# A helical minibinder against a Parcubacteria nucleotidyltransferase domain

A phenylalanine on one of the target's helices stands out in a site otherwise rich in charged side chains. It belongs to a polymerase beta nucleotidyltransferase domain-containing protein from the Parcubacteria group, here paired with a 63-residue minibinder. All structures and changes in binding were predicted by computer, not measured in the laboratory.

Target sequence: MIEEQYLTKLKSLIEQKIGKEPVKIFIYGSSLERDNFRDIDLGIEGQLSARQISELREYFEESTFPYQIDIIDFNQVSPDFKKEVLNSKMLWIKN

Starting binder: MSRRQARYYRWIRQLLARYGPPPGFEPPPEEDPEDPEELERELEELERKLQELYEYAYRKRRQ

The two are predicted to dock like this:
Amino acid sequence: MIEEQYLTKLKSLIEQKIGKEPVKIFIYGSSLERDNFRDIDLGIEGQLSARQISELREYFEESTFPYQIDIIDFNQVSPDFKKEVLNSKMLWIKN
Amino acid sequence: MSRRQARYYRWIRQLLARYGPPPGFEPPPEEDPEDPEELERELEELERKLQELYEYAYRKRRQ
Repeated sequence: MIEEQYLTKLKSLIEQKIGKEPVKIFIYGSSLERDNFRDIDLGIEGQLSARQISELREYFEESTFPYQIDIIDFNQVSPDFKKEVLNSKMLWIKN
Repeated sequence: MSRRQARYYRWIRQLLARYGPPPGFEPPPEEDPEDPEELERELEELERKLQELYEYAYRKRRQ
């Protein structure tokens, strides 16, 4: 599972880039369920434009963060996917 | 092609290379719109395609 030092760093990067935006952000997926993970799945709830989401993806891609950050806009996911994730382990990192 | 479009095509290619295409996935055609409103519509379509691939990747990782 994700180590505390990387969780703290991830929260810091998010605060720097979009800390003023009124959105909720959570981690889900294998980084919370397994020890061998390469990706952190990051879900966003709230109103960010496609441009803001694209810029956030680029921000993490250009960073030195050691995991790939997979960003999903939960306003754009299928209803079945949303239900599946909401019934799984989640960690809220921005409210 | 704009820098924003190029990023989406790169991300889409990366996911397809790693997880393969979902059943029935139609890769987005490469467009080069000059009109800013058409560009924004194209970027929204690319975002929808990328979301489809992220949902598929999540499910593959849980298998």

That phenylalanine, the target's Phe81, lay near its Tyr28, Ile72 and Val77. The binder's second helix crossed this patch and reached the target's strand residues Asp41 and Asp70. Its first helix ran along a target helix bearing Arg57, Glu58 and Glu61.

A script chose the edits, all in the binder. Each candidate was built from and compared with the current lead, initially the starting design, and its edits were kept only if it took the lead.

## Candidate 1: Arg18Asn, Leu50Asp, Tyr54Arg, Arg59Tyr

Together, Arg18Asn, Leu50Asp, Tyr54Arg and Arg59Tyr were predicted to be very damaging. Binder positions 18 and 59 lost salt bridges to the target's Asp39 and Glu84. The new Asp50 and Arg54 paired with target Arg57 and Asp70, respectively, but Arg54 also brought like charge near Arg57, which the binder's Trp11 released. The new ion pairs apparently did not repay these costs.

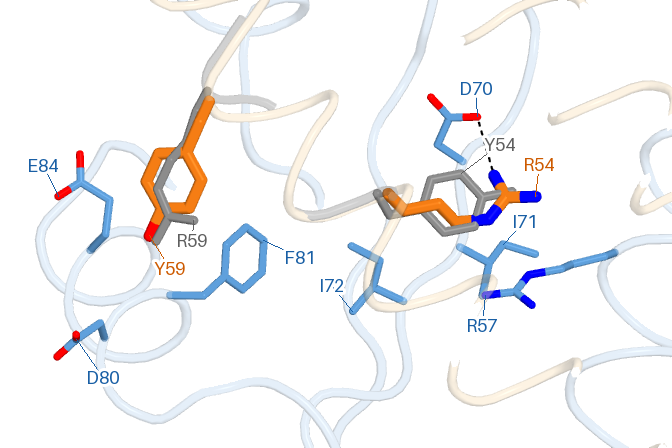
Tyr54Arg and Arg59Tyr near target Arg57, Asp70, Phe81 and Glu84, with old side chains gray, new ones orange and target residues blue. Only one of the repeated predictions is pictured each time, with dashes for its possible hydrogen bonds; the text follows the consensus of the predictions, so the two can differ.

## Candidate 2: Tyr8Asp, Glu55Trp, Arg59Lys, Arg61Thr

With Tyr8Asp, Glu55Trp, Arg59Lys and Arg61Thr, the design scored far below the current lead. No reliable binding arrangement emerged, leaving the cause uncertain. Threonine could not reproduce the binder's Arg61 salt bridges to target Asp41 and Asp70, and tryptophan may have crowded target Phe81.

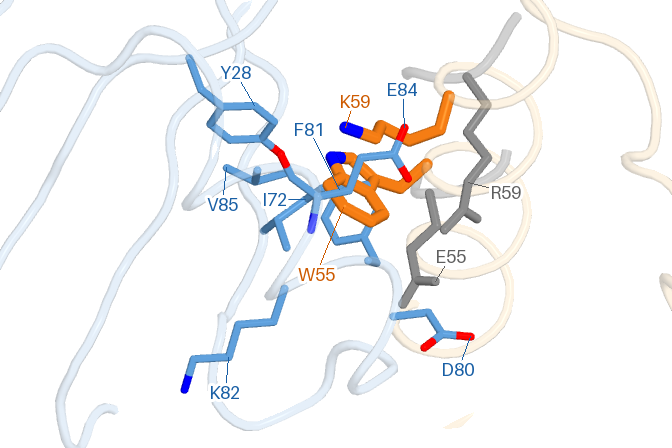
Glu55Trp and Arg59Lys, laid onto the earlier pose, near target Phe81 and Glu84.

## Candidate 3: Glu55Asp

Glu55Asp alone was expected to hurt badly. On the binder's second helix, glutamate had touched the target's Val77 and Phe81 while hydrogen-bonding to its Ser78. Aspartate, one methylene shorter, kept only the Phe81 contact. A charge held beside an aromatic ring without compensating hydrogen bonds was plausibly costly.

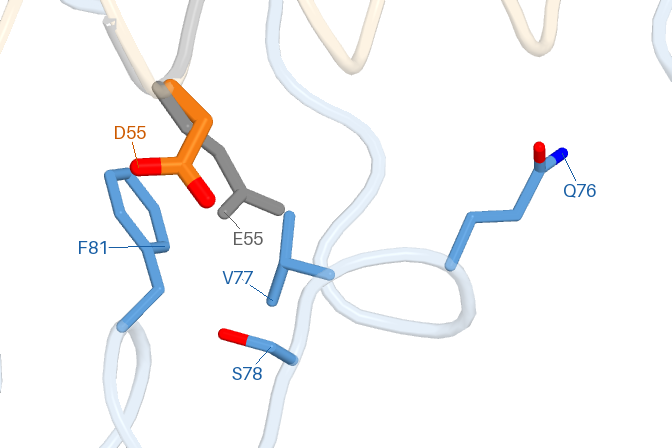
Glu55Asp beside target Val77, Ser78 and Phe81.

## Candidate 4: Arg4Asp, Gln14Lys, Gln51Arg, Arg61Tyr

Arg4Asp, Gln14Lys, Gln51Arg and Arg61Tyr left the modelled interface about level, and were not kept. The binder's Asp4 turned repulsion from target Arg51 into a salt bridge, while its own new Arg51 reached target Gln76 and Val77. Tyrosine at binder position 61, however, gave up the salt bridges to target Asp41 and Asp70. Gains and losses may have cancelled.

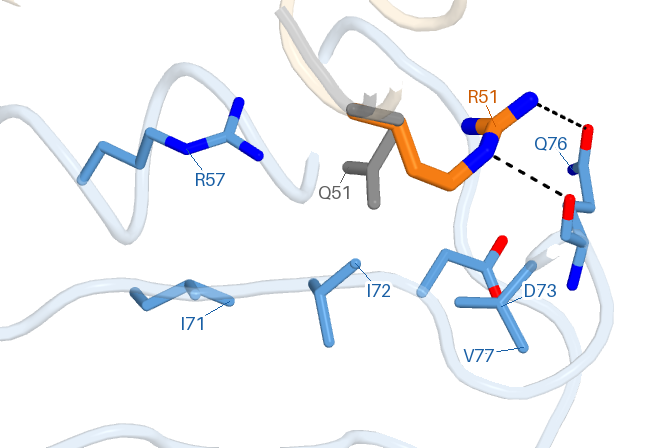
Gln51Arg beside target Ile72, Gln76 and Val77.

## Candidate 5: Arg7Thr

Arg7Thr was predicted to be advantageous and became the current lead. This first-helix position lost its salt bridge to the target's Glu58 but stayed against that residue, which the binder's Trp11 now touched too. The smaller side chain may have let the helices settle together, and an exposed salt bridge often contributes little because water competes for both charges.

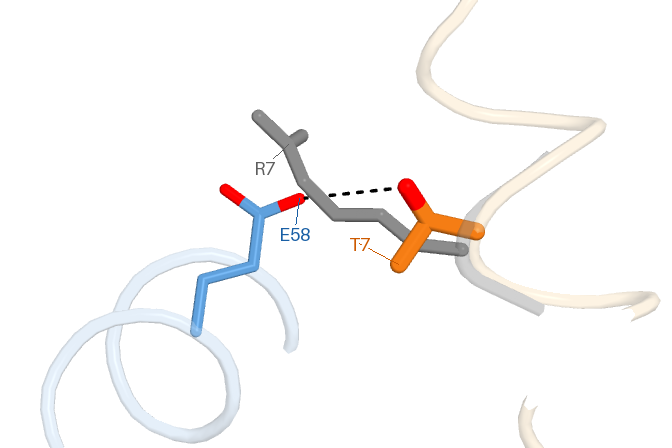
Arg7Thr beside target Glu58.

## Candidate 6: Thr7Lys

After Thr7Lys, the modelled interface deteriorated. Lysine restored the salt bridge to target Glu58, but contacts elsewhere disappeared, including those of the binder's Glu47 with target Ala50 and its Gln51 with target Asp73. In this background, pairing charges at position 7 seemed to offer no net benefit.

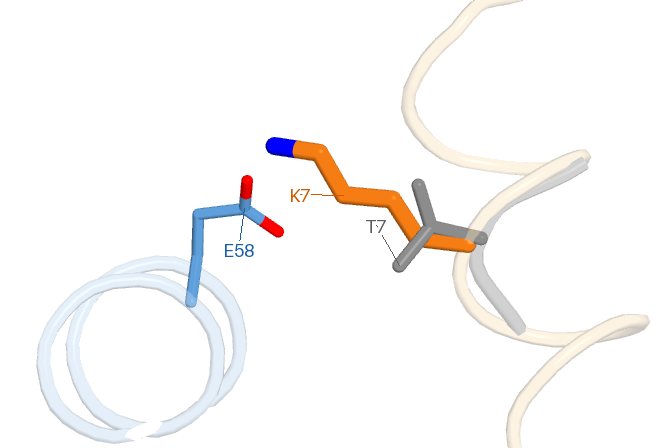
Thr7Lys beside target Glu58.

## Candidate 7: Tyr8Leu, Gln51Met, Tyr54Asn, Arg59Gln

The combination of Tyr8Leu, Gln51Met, Tyr54Asn and Arg59Gln scored far below the current lead. The binder could not be placed with confidence. Small, polar asparagine probably covered the target's Ile72 poorly, and glutamine lacked the charge to pair with its Glu84, but neither edit was tested alone.

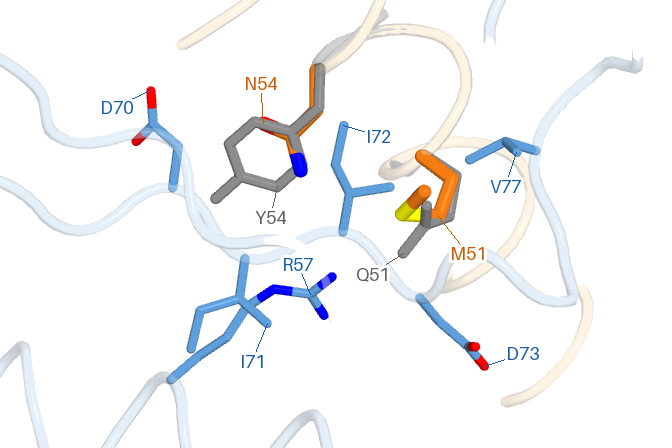
Gln51Met and Tyr54Asn, laid onto the earlier pose, near target Arg57, Asp70 and Ile72.

## Candidate 8: Arg62Met

Arg62Met was expected to help, and it was carried forward. Near the end of the binder's second helix, arginine had formed a salt bridge with target Glu33. Methionine instead lay against the target's Gly29 and Ser30, and its backbone hydrogen-bonded to target Arg34. A flexible, nonpolar chain appeared to suit the surface left open by these small residues.

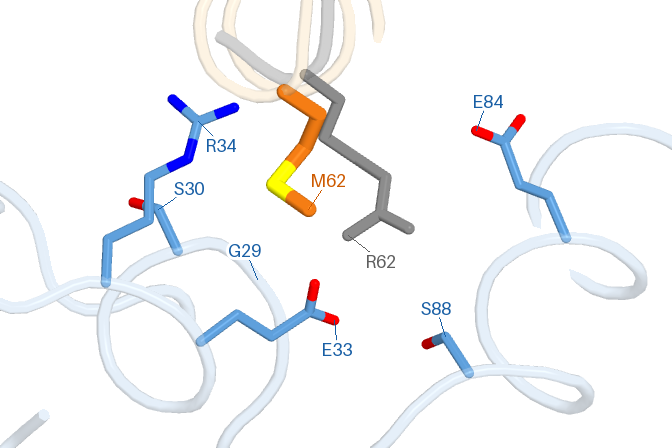
Arg62Met among target Gly29, Ser30, Glu33 and Arg34.

## Candidate 9: Thr7Arg, Glu40Arg, Glu55Gln, Tyr58Arg

Thr7Arg, Glu40Arg, Glu55Gln and Tyr58Arg caused a large deterioration in the modelled interface. The binder's Tyr58 had touched target Tyr28, Gly29, Phe81 and Val85. Arginine gained a salt bridge to target Glu84 but left Gly29 and Val85, and the binder's Met62 slipped off target Ser30. Poorer packing may have outweighed the added ion pairs, including those at binder position 7.

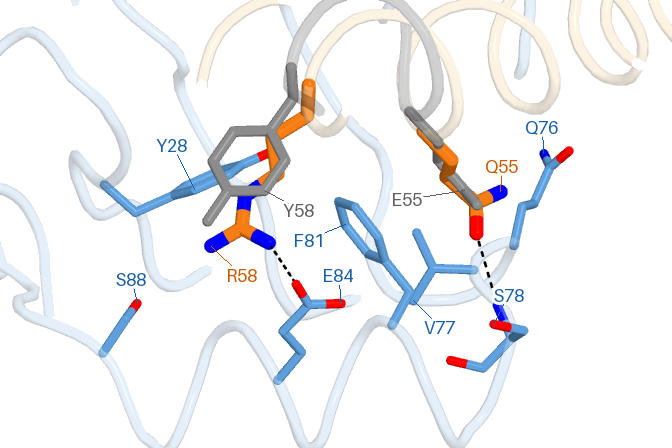
Tyr58Arg and Glu55Gln near target Tyr28, Ser78, Phe81 and Glu84.

## Candidate 10: Arg3Tyr, Tyr8Ile, Gln51Asn, Tyr54Phe

As a group, Arg3Tyr, Tyr8Ile, Gln51Asn and Tyr54Phe were predicted to hurt severely. Binder position 3 lost its salt bridge to target Glu58, and Ile8 only grazed target Ser54. The shorter Asn51 left target Ile72, while Phe54 lost target Arg57. The binder's Trp11 also shifted off Arg57, suggesting that both helices had loosened.

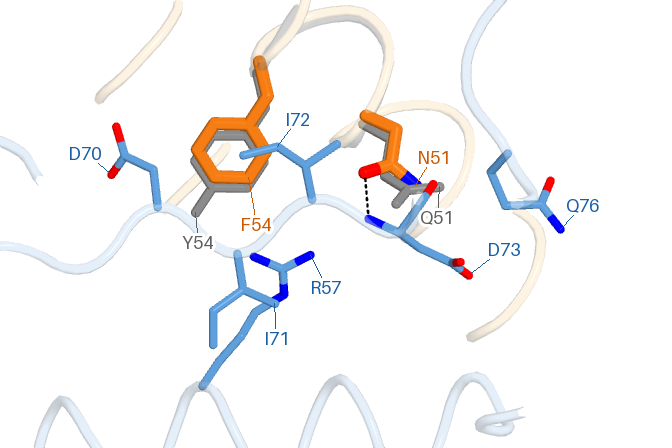
Gln51Asn and Tyr54Phe near target Arg57, Asp70, Ile72 and Asp73.

## Candidate 11: Arg48Tyr

Arg48Tyr was predicted to be tolerated, without gain, and the current lead stood. Arginine had merely brushed the target's Gln76, and tyrosine found no lasting partner. Although some first-helix contacts shifted, this second-helix position seemed peripheral.

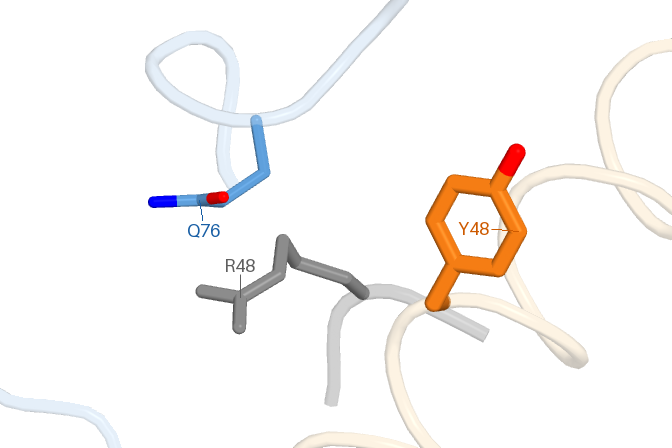
Arg48Tyr near target Gln76.

## Candidate 12: Ala6Glu, Thr7Arg, Gln51Tyr, Tyr54Met

With Ala6Glu, Thr7Arg, Gln51Tyr and Tyr54Met, the modelled interface improved, giving a new current lead. The binder's Tyr51 spread across target Ile72, Gln76 and Val77 and hydrogen-bonded to target Arg57. Met54 lay against Arg57 and Ile72, perhaps leaving room for the neighboring ring. The binder's Arg7 again paired with target Glu58, while Glu6 made no stable contact. No single edit could be credited, although the earlier results at position 7 pointed toward the second helix.

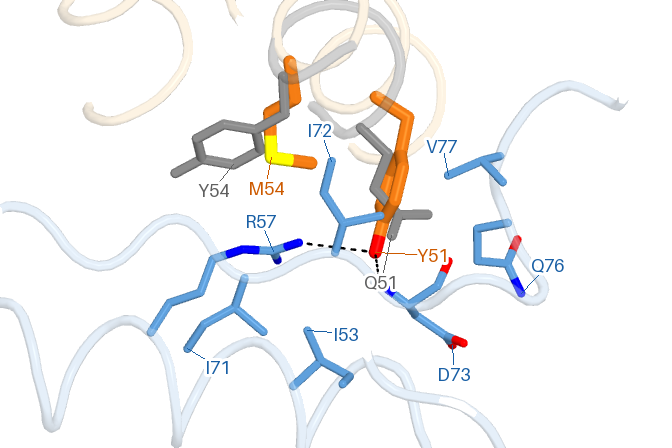
Gln51Tyr and Tyr54Met near target Arg57, Ile72, Gln76 and Val77.

## Candidate 13: Arg4Glu, Arg7Asn, Tyr58Asn, Met62Ser

The candidate carrying Arg4Glu, Arg7Asn, Tyr58Asn and Met62Ser scored below the current lead. Glu4 paired with target Arg51, and Asn7 hydrogen-bonded to target Glu58. On the binder's second helix, however, Asn58 lost target Tyr28 and Val85, and Ser62 lost target Gly29 and Ser30. These small polar replacements probably covered too little surface.

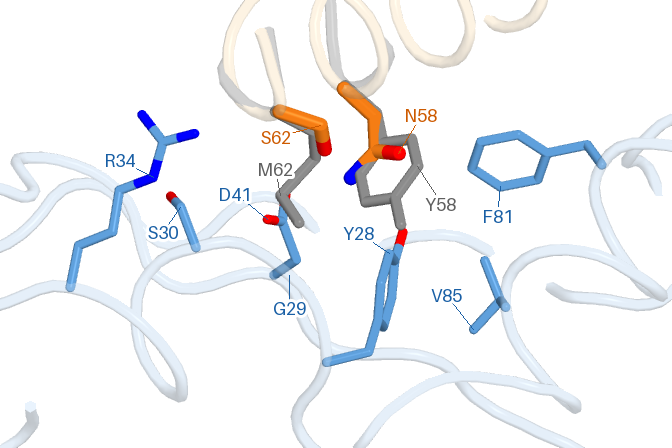
Tyr58Asn and Met62Ser near target Tyr28, Gly29, Ser30 and Phe81.

## Candidate 14: Gln14Lys, Leu15Ile, Glu47Asp, Glu55Val

Gln14Lys, Leu15Ile, Glu47Asp and Glu55Val were jointly predicted to be advantageous, and all were retained. The binder's Lys14 formed a salt bridge with target Glu61 and rested on target Gln68, whereas Ile15 and Asp47 made little or no contact. Val55 kept target Phe81 but gave up the hydrogen bonds to target Ser78. Aspartate had lost those too, so the contrast suggested that a short side chain could serve here if it was nonpolar.

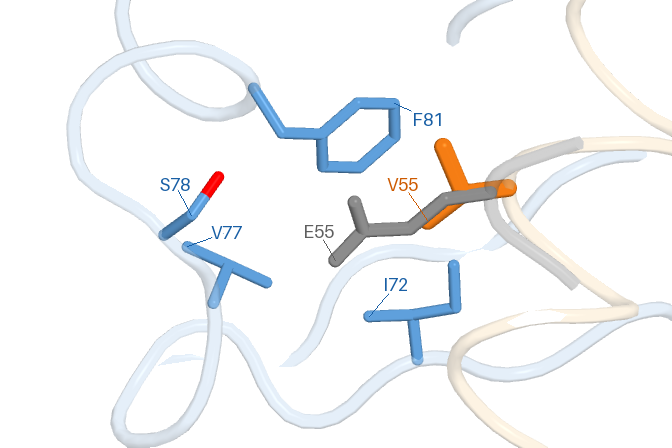
Glu55Val beside target Val77, Ser78 and Phe81.

## Candidate 15: Arg3His

Arg3His made no clear difference to predicted binding and was not adopted. At the start of the binder's first helix, a hydrogen bond replaced the salt bridge to target Glu58. A polar contact apparently sufficed at this edge.

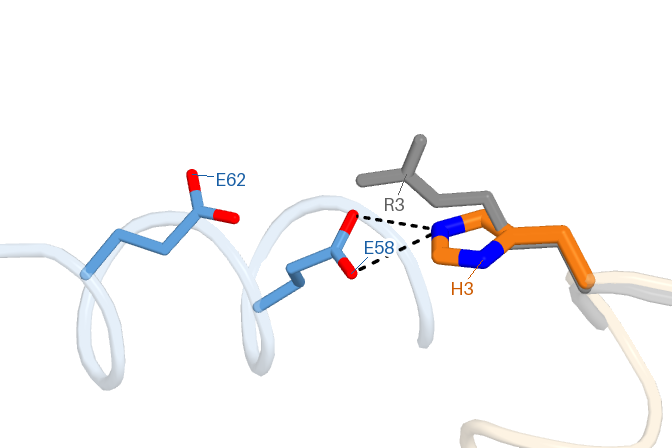
Arg3His near target Glu58 and Glu62.

## Candidate 16: Tyr51Gln, Glu52Ala, Met54Tyr, Met62Arg

Tyr51Gln, Glu52Ala, Met54Tyr and Met62Arg were expected to hurt substantially. Gln51 abandoned the target's Ile72 and Val77, and Arg62 traded target Gly29 and Ser30 for Glu33, undoing an earlier gain. The binder's Tyr54 acquired hydrogen bonds to target Tyr28 and Asp41, but this richer set of contacts did not rescue the candidate. Position 52 stayed clear of the target.

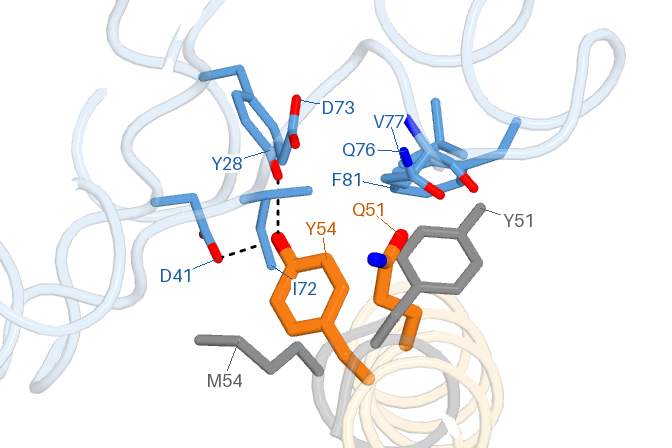
Met54Tyr and Tyr51Gln near target Tyr28, Asp41, Ile72 and Val77.

## Candidate 17: Arg7Trp, Arg18Ile, Tyr51Leu, Met62Arg

Under Arg7Trp, Arg18Ile, Tyr51Leu and Met62Arg, the modelled interface deteriorated sharply. The binder's Trp7 took up target Arg57 and Glu61, apparently displacing its own Trp11. Ile18 lost the salt bridge to target Asp39. Leu51 kept target Ile72 and Val77 but not the hydrogen bond Tyr51 was by then making to the target's Ser78 backbone. Arg62 again left target Gly29 and Ser30.

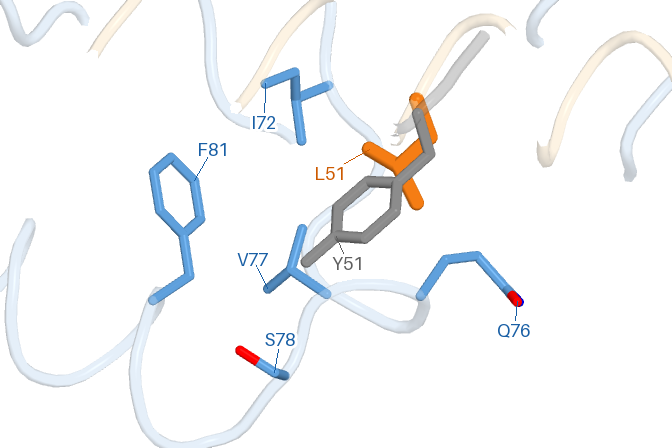
Tyr51Leu beside target Ile72, Val77 and Ser78.

## Candidate 18: Arg10Met, Lys14Asp, Met54Leu, Gln63Arg

Arg10Met, Lys14Asp, Met54Leu and Gln63Arg produced a design that scored far below the current lead. Its placement was too uncertain to read contacts. The binder's Arg10 and Lys14 had both paired with target Glu61, so removing one charge and reversing the other was a plausible cause. Branched leucine may also have fitted target Ile72 less well.

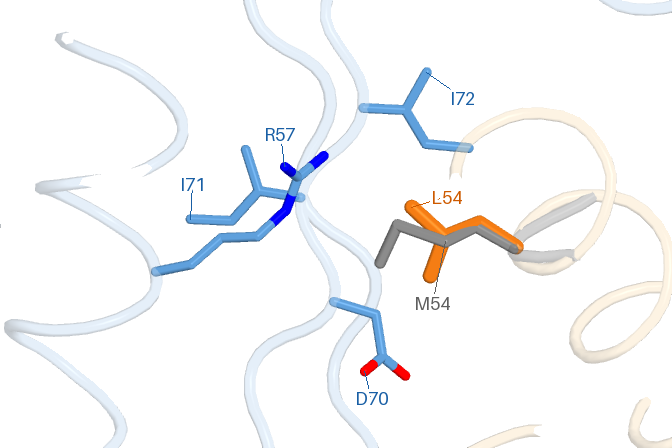
Met54Leu, laid onto the earlier pose, near target Asp70, Ile71 and Ile72.

## Candidate 19: Arg10Tyr, Leu50Tyr, Arg59Ala, Arg61Glu

The set of Arg10Tyr, Leu50Tyr, Arg59Ala and Arg61Glu was predicted to be highly damaging. No dependable complex emerged. The edits removed binder arginines that had paired with the target's Glu58, Glu61 and Glu84, as well as its Asp39, Asp41 and Asp70. Glutamate facing that aspartate cluster would likely be repelled.

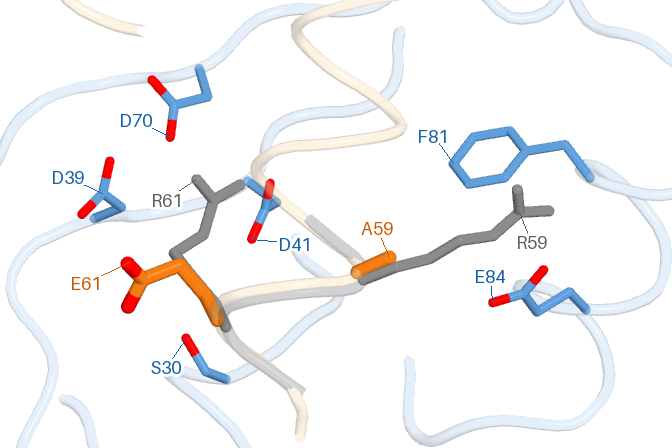
Arg61Glu and Arg59Ala, laid onto the earlier pose, near target Asp39, Asp41, Asp70 and Glu84.

## The resulting design

Candidate 14 was the best overall, scoring far above the start with a confidently predicted interface. It carried Ala6Glu, Gln14Lys, Leu15Ile, Glu47Asp, Gln51Tyr, Tyr54Met, Glu55Val and Arg62Met, with position 7 back at arginine.

Final binder: MSRRQERYYRWIRKILARYGPPPGFEPPPEEDPEDPEELERELEELDRKLYELMVYAYRKRMQ

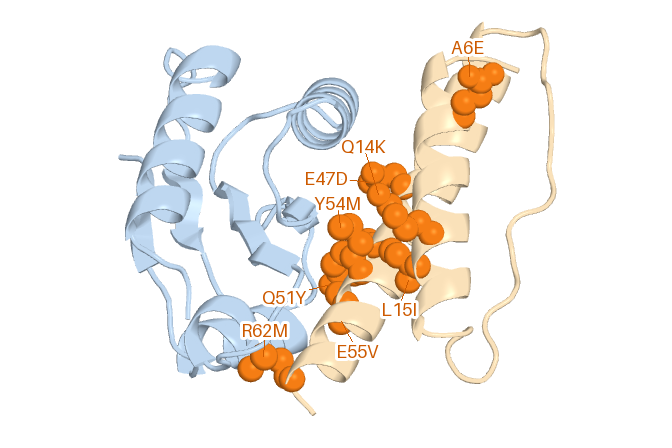
The final complex, with the target pale blue, the binder pale orange and side chains that differ from the start as orange spheres.

## What the target wants from a binder

The predictions favored close, largely nonpolar packing along the binder's second helix: tyrosine at 51 and methionine at 54 over target Ile72, valine at 55 against target Phe81, and tyrosine at 58 against target Tyr28 and Phe81. Methionine at 62, covering target Gly29 and Ser30, had the clearest support because it was tested alone.

Around that core, they favored positive binder residues facing target acids: Arg10 and Lys14 at Glu61, Arg18 at Asp39, Arg59 at Glu84, and Arg61 at the aspartate cluster. This evidence came from grouped edits, and one group lost Arg61 without net harm. The binder's Trp11, never edited, lay against target Arg57 in every lead, while positions 3 and 48 tolerated change.

The predictions argued against aspartate at binder position 55, lysine in place of threonine at 7 and, less directly, small polar residues at 54, 58 or 62 and acids at 14 or 61. They generally disfavored gaining a salt bridge at the expense of packing.